The starting design is a nanobody that rests its CDR2 and CDR3 loops and part of its framework against a helical stretch and neighbouring strands of its target, a HIRAN domain-containing protein from Pelagibacterium luteolum.

Target: MAFAAGGAAPAFASTVRSARSWEMATYVCNTDNCALPPVAGANLTLSPDPSRAYDTQSVLLEHNGQKLGYLPRHIGHLVSGMLSLGIPIEAQVRRVRTAPRLKIDIALKASA

Starting binder: EVQLVESGGGLVQAGGSLRLSCVASGIGSDIDIMAWYRQPPGNERDWVATIVFGFIVAADSVKGRFTVSRDNAKNTLYLQMNSLEPEDTATYYCWDFERMIWGQGTLVTVSS

A model of the two together, with the target as the first chain:
Amino acid sequence: MAFAAGGAAPAFASTVRSARSWEMATYVCNTDNCALPPVAGANLTLSPDPSRAYDTQSVLLEHNGQKLGYLPRHIGHLVSGMLSLGIPIEAQVRRVRTAPRLKIDIALKASA
Amino acid sequence: EVQLVESGGGLVQAGGSLRLSCVASGIGSDIDIMAWYRQPPGNERDWVATIVFGFIVAADSVKGRFTVSRDNAKNTLYLQMNSLEPEDTATYYCWDFERMIWGQGTLVTVSS
Repeated sequence: MAFAAGGAAPAFASTVRSARSWEMATYVCNTDNCALPPVAGANLTLSPDPSRAYDTQSVLLEHNGQKLGYLPRHIGHLVSGMLSLGIPIEAQVRRVRTAPRLKIDIALKASA
Repeated sequence: EVQLVESGGGLVQAGGSLRLSCVASGIGSDIDIMAWYRQPPGNERDWVATIVFGFIVAADSVKGRFTVSRDNAKNTLYLQMNSLEPEDTATYYCWDFERMIWGQGTLVTVSS
């Protein structure tokens, strides 16, 4: 994994970066078969899923080994690319609503 | 406040080239995690390429033809598009991961 020093002044030591996290709000798609919804605050596992025939750059979301769904297509492609570069990305549940249908809002975080 | 302005789109014949620019304006802005997307007519917005901490990853459909670069002094992200095909016709957008903002888009039309 390699991160370029972004936004750092040239005179700073190259190994000292702020603990800045980049954060993005999004949601979980394809939740129709989610048997066990997570709770707010849960950390989710992100896994590229190249086996999806119509979207080989999709990103699967899981909690405790249970499939929740996928990132929205355009976000999944971006995140799949970042993951392929070894960039750590975290996903955390922000809000879960079960009526009228399951909606899982999440935050994606990338750290430098 | 950061704003994104795309430019450089236009009409080009197949086999031609264009360079798109995305200027990020705002005090203290850095280009850490940004992406190019495109929206073909009548279709959803598709991922094209991402720059993340100076590293670049591109969608398979454009690898070898499109190149991303940046000029931090001008706060500008570039998309160099070569060997253009009619299927590349789309409105091209840049997107800032942390600030969750899109530009207004620039139209690229590739005639056969």

Numbering is sequential along each chain, not by an antibody scheme. The loops cover a hydrophobic patch including target Trp22, Leu78, Met82 and Leu85, while binder Glu44 and Asp46 form salt bridges with target Arg73. All structures and binding changes here are computed, not measured in the lab.

Each mutant is compared with the parent sequence, the best design so far. Swapped residues are always the binder's, and those they touch are the target's.

## Mutant 1

Phe55 grazes Leu85, Val57 meets Gly81 and Leu85, and Glu98 brushes Glu23. Does putting tryptophan in place of Phe55, glutamine in place of Val57 and lysine in place of Glu98 weaken or strengthen the predicted grip?

It weakens it, and no reliable pose emerges. Polar glutamine may suit the hydrophobic patch poorly.

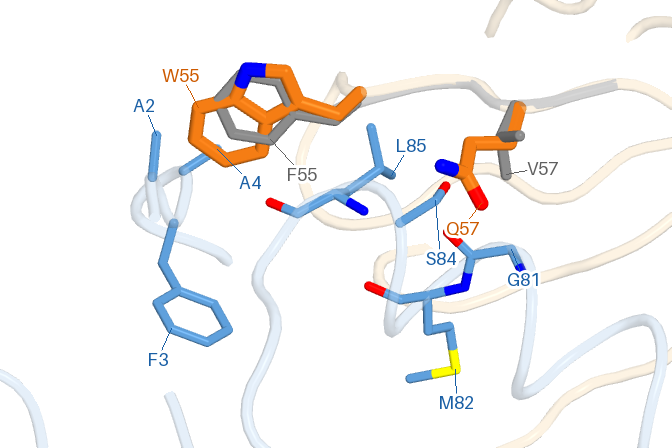
Swaps to Gln57 and Trp55 near target Gly81 and Leu85, with old side chains gray, new ones orange and target residues blue. These views use one predicted model apiece and draw its polar contacts as dashes; the text counts only contacts that most of the models share.

## Mutant 2

Val52 touches Met82 and Ile87, while Phe55 grazes Leu85. With phenylalanine in place of Val52 and tyrosine in place of Phe55, is predicted binding stronger or weaker?

Stronger, and this becomes the parent sequence. In a shifted pose, Phe52 adds Leu78 and Gly81, and Tyr55 lies against Leu85 and Ile87. The rings probably cover the patch more fully.

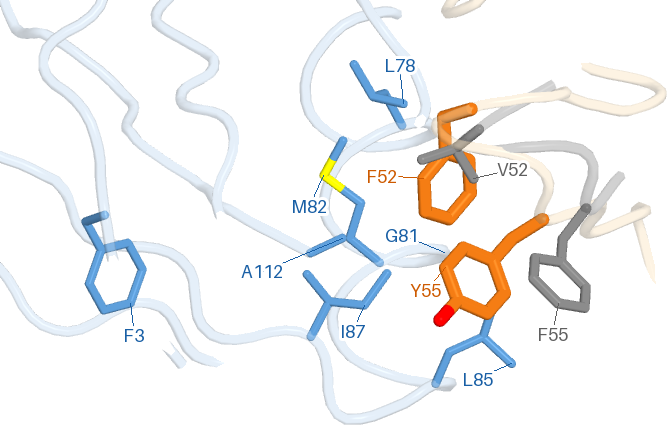
Swaps to Phe52 and Tyr55 near target Leu78, Met82, Leu85 and Ile87.

## Mutant 3

Tyr55 covers Leu85 and Ile87, and Glu98 now meets Phe12. Should threonine in place of Tyr55 and tyrosine in place of Glu98 worsen binding?

Yes, the prediction is far worse, with no dependable pose. Threonine may be too small to replace the ring.

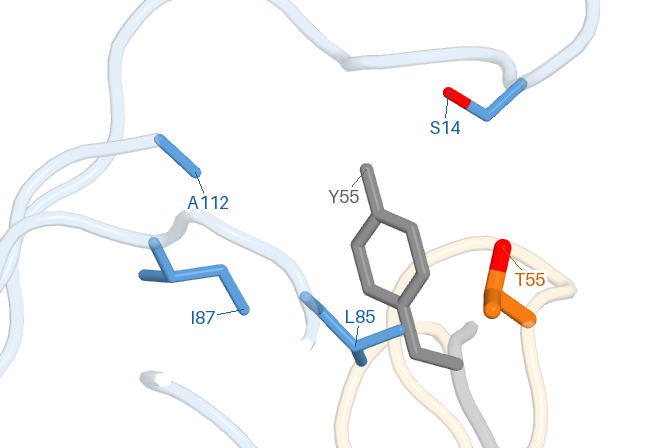
The swap to Thr55 near target Leu85 and Ile87.

## Mutant 4

Ile56 has no steady partner, Phe97 touches Met24, His74 and Leu78, and Met100 skims His74 and Ile75. With threonine in place of Ile56, tyrosine in place of Phe97 and alanine in place of Met100, is the binder less sticky?

No, it is predicted to be about equally sticky, so the parent sequence stays. The pose shifts and Thr56 brushes Leu85. Tyr97 adds Ile75 and a hydrogen bond to the His74 backbone, perhaps offset by Ala100 losing contact.

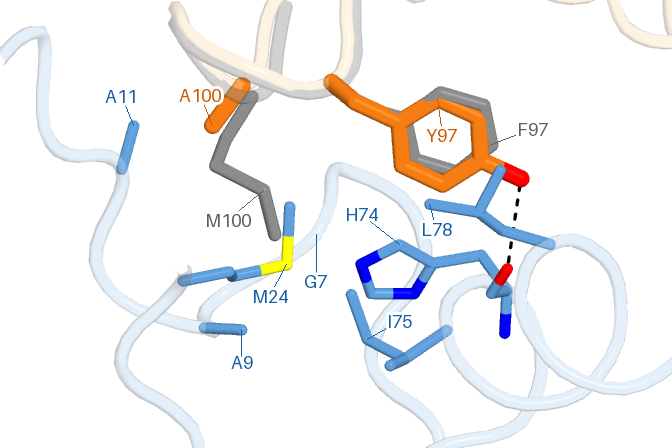
Swaps to Tyr97 and Ala100 near target His74 and Ile75.

## Mutant 5

Asp30 grazes Ser14, Phe52 spans Leu78, Gly81, Met82 and Ile87, and Tyr55 covers Leu85 and Ile87. Do glutamine in place of Asp30, leucine in place of Phe52 and phenylalanine in place of Tyr55 improve binding?

No, predicted binding declines. In a shifted pose, Gln30 lacks a partner, Leu52 keeps only Met82 and Ile87, and Phe55 only Leu85. Thinner packing is the likely cost.

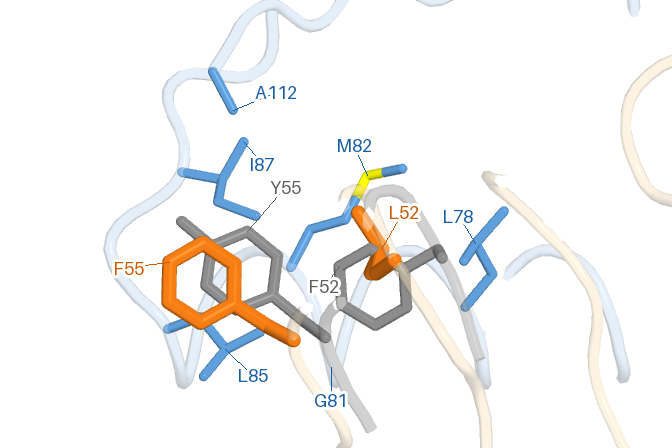
Swaps to Leu52 and Phe55 near target Met82, Leu85 and Ile87.

## Mutant 6

Thr50 just reaches Leu78, and Phe53 lies against Arg20, Trp22 and Ala112. What do leucine in place of Thr50 and aspartate in place of Phe53 do to the grip?

The predicted grip weakens sharply, and the pose is uncertain. Even with Arg20 nearby, a small acid probably cannot replace aromatic packing.

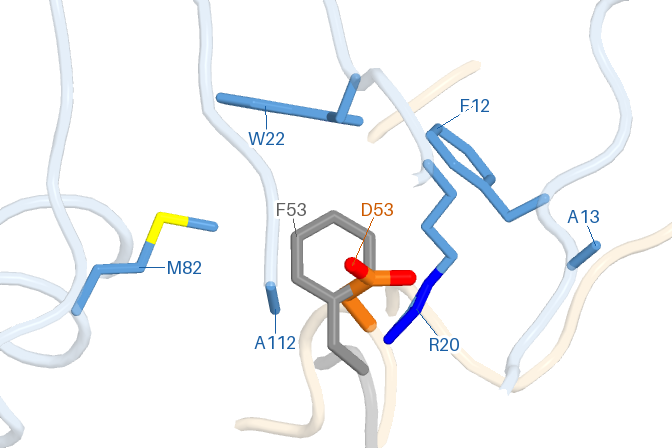
The swap to Asp53 near target Arg20 and Trp22, laid onto the earlier pose.

## Mutant 7

Phe97 touches Met24, His74 and Leu78, and Met100 skims His74 and Ile75. Would just tyrosine in place of Phe97 and alanine in place of Met100 make a stronger or weaker binder?

Neither: the prediction is comparable, and the parent sequence stays. As the pose shifts, Tyr97 gains Ile75 and the His74 backbone bond but loses Met24, while Ala100 loses contact. These changes may cancel.

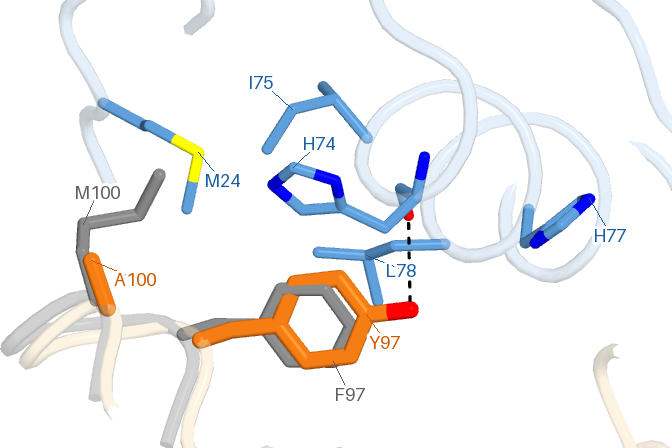
Swaps to Tyr97 and Ala100 near target Met24, His74 and Ile75.

## Mutant 8

Asp30 grazes Ser14, Phe97 meets Met24, His74 and Leu78, and Glu98 touches Phe12. Should asparagine in place of Asp30 and tyrosine in place of both Phe97 and Glu98 worsen binding?

No, predicted binding is about the same, and nothing is kept. Tyr97 sits as in the previous mutant, while Asn30 and Tyr98 lack steady partners. The shifted pose loses binder Asp46's salt bridge to Arg73, possibly offsetting the new hydrogen bond.

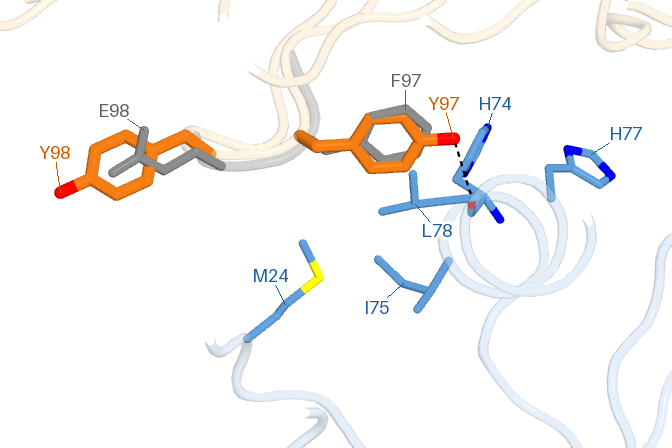
Swaps to Tyr97 and Tyr98 near target His74 and Leu78.

## Mutant 9

Ile33 touches Trp22 and Leu78, Phe97 meets Met24, His74 and Leu78, and Arg99 has no steady partner. With valine in place of Ile33, tyrosine in place of Phe97 and glutamine in place of Arg99, is the binder less sticky?

No, it is predicted to be stickier, and all three carry forward. Tyr97 adds Ile75 and the His74 backbone bond, Val33 keeps only Leu78, and Gln99 stays free. Since Tyr97 also appears in neutral mutants, these contacts do not fully explain the gain.

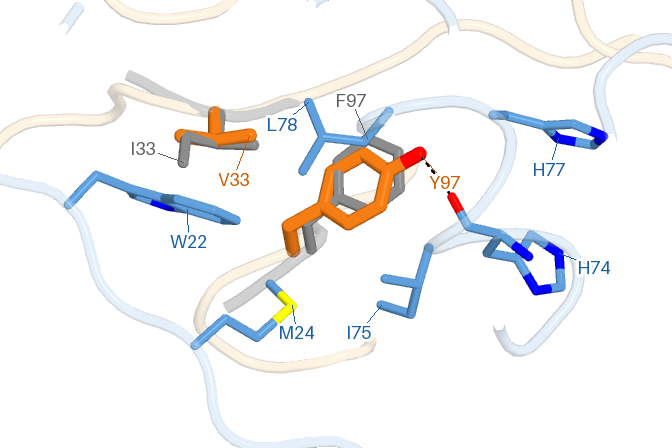
Swaps to Tyr97 and Val33 near target Trp22, His74 and Leu78.

## Mutant 10

Phe52 and Tyr55 together cover Leu78, Gly81, Met82, Leu85 and Ile87. Do threonine in place of Phe52 and methionine in place of Tyr55 improve binding?

No, predicted binding falls steeply, leaving no trustworthy pose. Removing both rings probably strips away central packing.

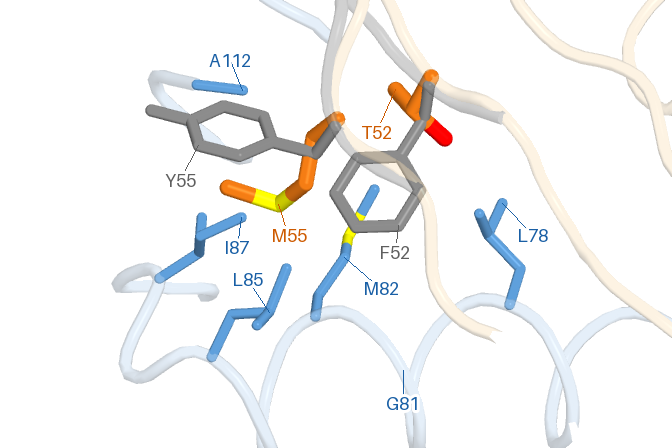
Swaps to Thr52 and Met55 near target Met82 and Ile87, laid onto the earlier pose.

## Mutant 11

Tyr55 covers Leu85 and Ile87, and Trp95 leans on His74. Do methionine in place of Tyr55 and asparagine in place of Trp95 weaken or strengthen the grip?

They greatly weaken the modelled grip, and placement is uncertain. Either lost ring could be responsible.

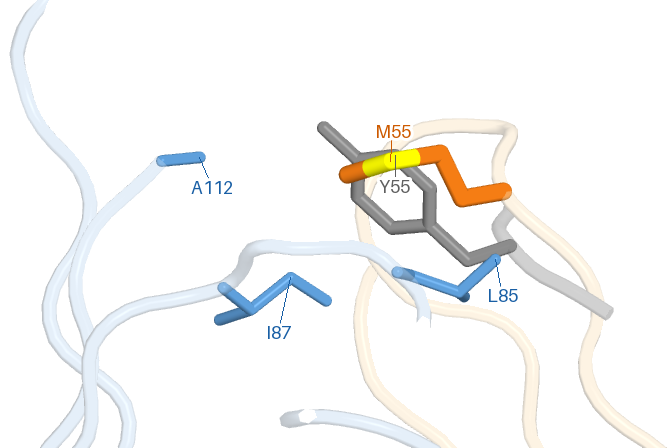
The swap to Met55 near target Leu85 and Ile87.

## Mutant 12

Phe52 and Tyr55 cover the patch from Leu78 to Ile87, while Phe53 meets Arg20, Trp22 and Ala112. With leucine in place of both Phe52 and Tyr55, and tyrosine in place of Phe53, is binding stronger or weaker?

Far weaker in the prediction, with no reliable pose. Hydrophobicity without a ring's shape may be insufficient, though Tyr53 could also contribute.

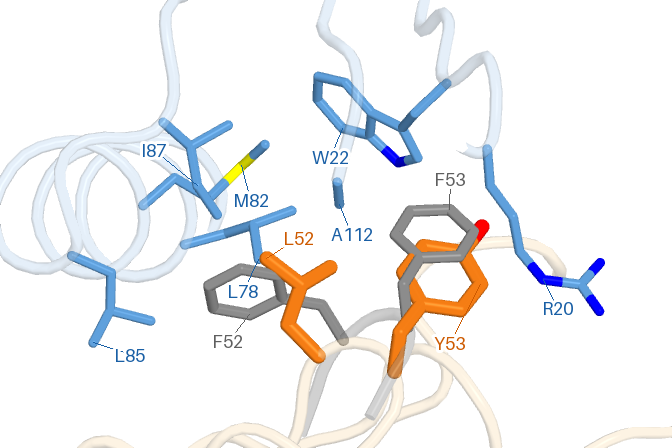
Swaps to Leu52 and Tyr53 near target Trp22 and Met82.

## Mutant 13

Val33 touches Leu78, Phe52 spans Leu78, Gly81, Met82 and Ile87, and Val57 meets Gly81 and Leu85. Should methionine in place of Val33, tryptophan in place of Phe52 and leucine in place of Val57 worsen binding?

Yes, predicted binding is far worse, and the pose is unresolved. Three larger side chains may crowd the same helix.

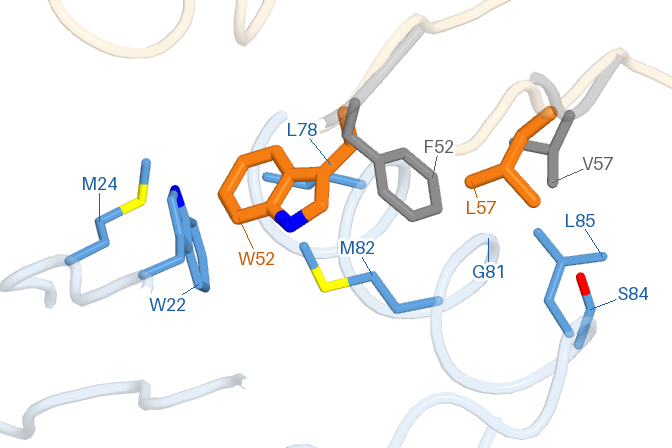
Swaps to Trp52 and Leu57 near target Leu78 and Gly81, laid onto the earlier pose.

## Mutant 14

Val57 meets Gly81 and Leu85, while Gly54 and Glu98 currently lack steady partners. With serine in place of Gly54, phenylalanine in place of Val57 and methionine in place of Glu98, is the binder less sticky?

No, it is predicted to be stickier and becomes the parent sequence. The pose shifts, Phe57 adds Leu78, Met98 reaches Trp22, and Ser54 stays free. Both new hydrophobic contacts may help, with tiny target Gly81 leaving room for a ring.

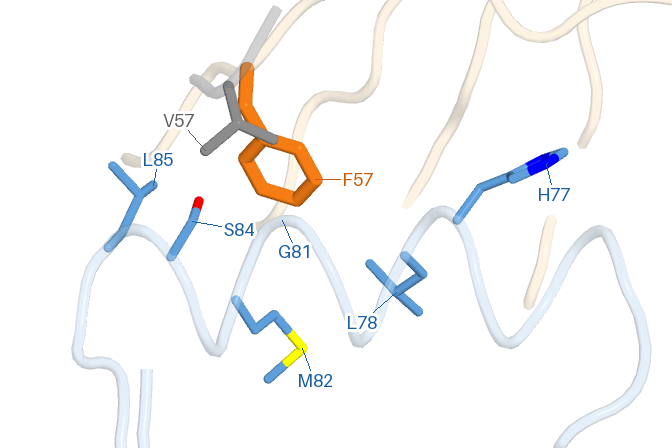
The swap to Phe57 near target Leu78, Gly81 and Leu85.

## Mutant 15

Tyr55 covers Leu85 and Ile87, while Tyr97 bonds to His74 and touches Met24, Ile75 and Leu78. Do methionine in place of Tyr55 and tryptophan in place of Tyr97 improve binding?

No, predicted binding drops sharply, without a dependable pose. Losing Tyr55's ring or forcing in the bulkier tryptophan could explain it.

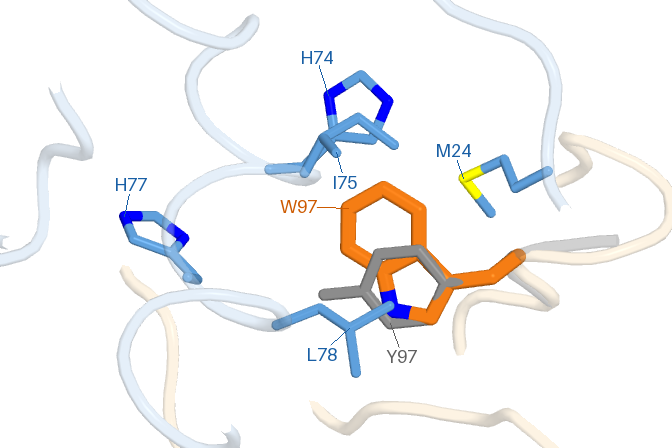
The swap to Trp97 near target His74 and Leu78, laid onto the earlier pose.

## Mutant 16

Phe52 now touches Trp22, Leu78 and Met82, Phe53 meets Trp22 and Ala112, and Phe57 covers Leu78, Gly81 and Leu85. Do tyrosine in place of both Phe52 and Phe57, and isoleucine in place of Phe53, weaken or strengthen the predicted grip?

They weaken it. Tyr52 hydrogen-bonds to Trp22 and Tyr57 to the Leu78 backbone, but Ile53 touches only Arg20. The bonds may not repay the cost of burying hydroxyls and losing a ring.

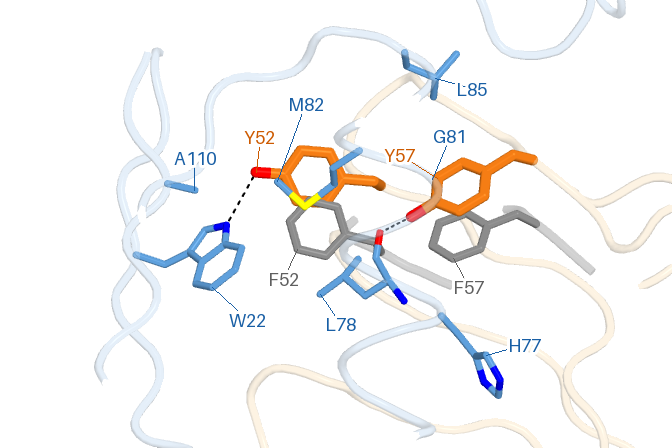
Swaps to Tyr52 and Tyr57 near target Trp22 and Leu78.

## Mutant 17

Ile31 has no steady partner, Ile56 brushes Leu85, and Met100 grazes His74. With leucine in place of Ile31, threonine in place of Ile56 and alanine in place of Met100, is predicted binding stronger or weaker?

Stronger, and the swaps are kept. Leu31 and Ala100 make no lasting contact, Thr56 still brushes Leu85, and binder Val33 gains Trp22. The benefit may be indirect, as the swapped residues' contacts do not explain it.

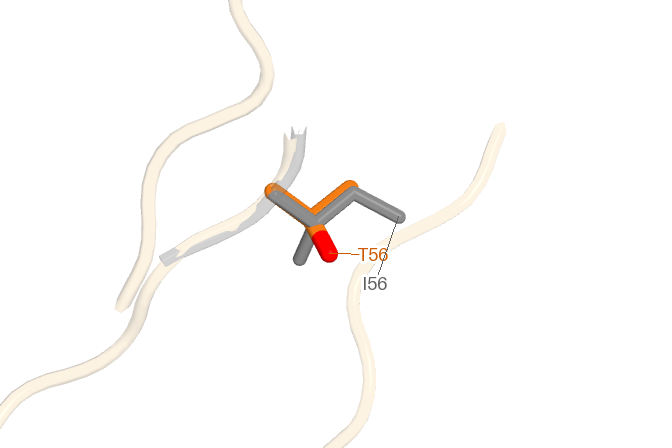
The swap to Thr56, with no target residue close enough to draw.

## What the target favors

Mutant 17 is the best overall, with a confidently modelled interface and far better predicted binding than the start.

Final binder: EVQLVESGGGLVQAGGSLRLSCVASGIGSDLDVMAWYRQPPGNERDWVATIFFSYTFAADSVKGRFTVSRDNAKNTLYLQMNSLEPEDTATYYCWDYMQAIWGQGTLVTVSS

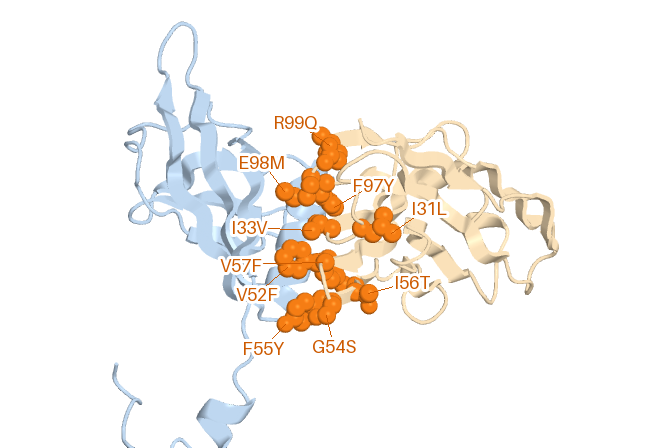
The final complex, with the target pale blue, the binder pale orange and side chains changed from the start as orange spheres.

The predictions favor an aromatic CDR2 over the target's hydrophobic patch: phenylalanine at binder positions 52, 53 and 57, and tyrosine at 55. Binder Val33 and Met98 add nonpolar contact with target Trp22, while Trp95 and Tyr97 hold target His74. In the framework, Tyr37 and Trp47 meet target His77, and acidic Asp46 pairs with target Arg73.

Because the swaps come in groups, individual preferences remain inferences. The predictions argue against replacing the rings at 52, 53, 55 or 95 with nonaromatic side chains, enlarging several packed neighbours at once, or counting on an extra hydrogen bond to make up for lost packing.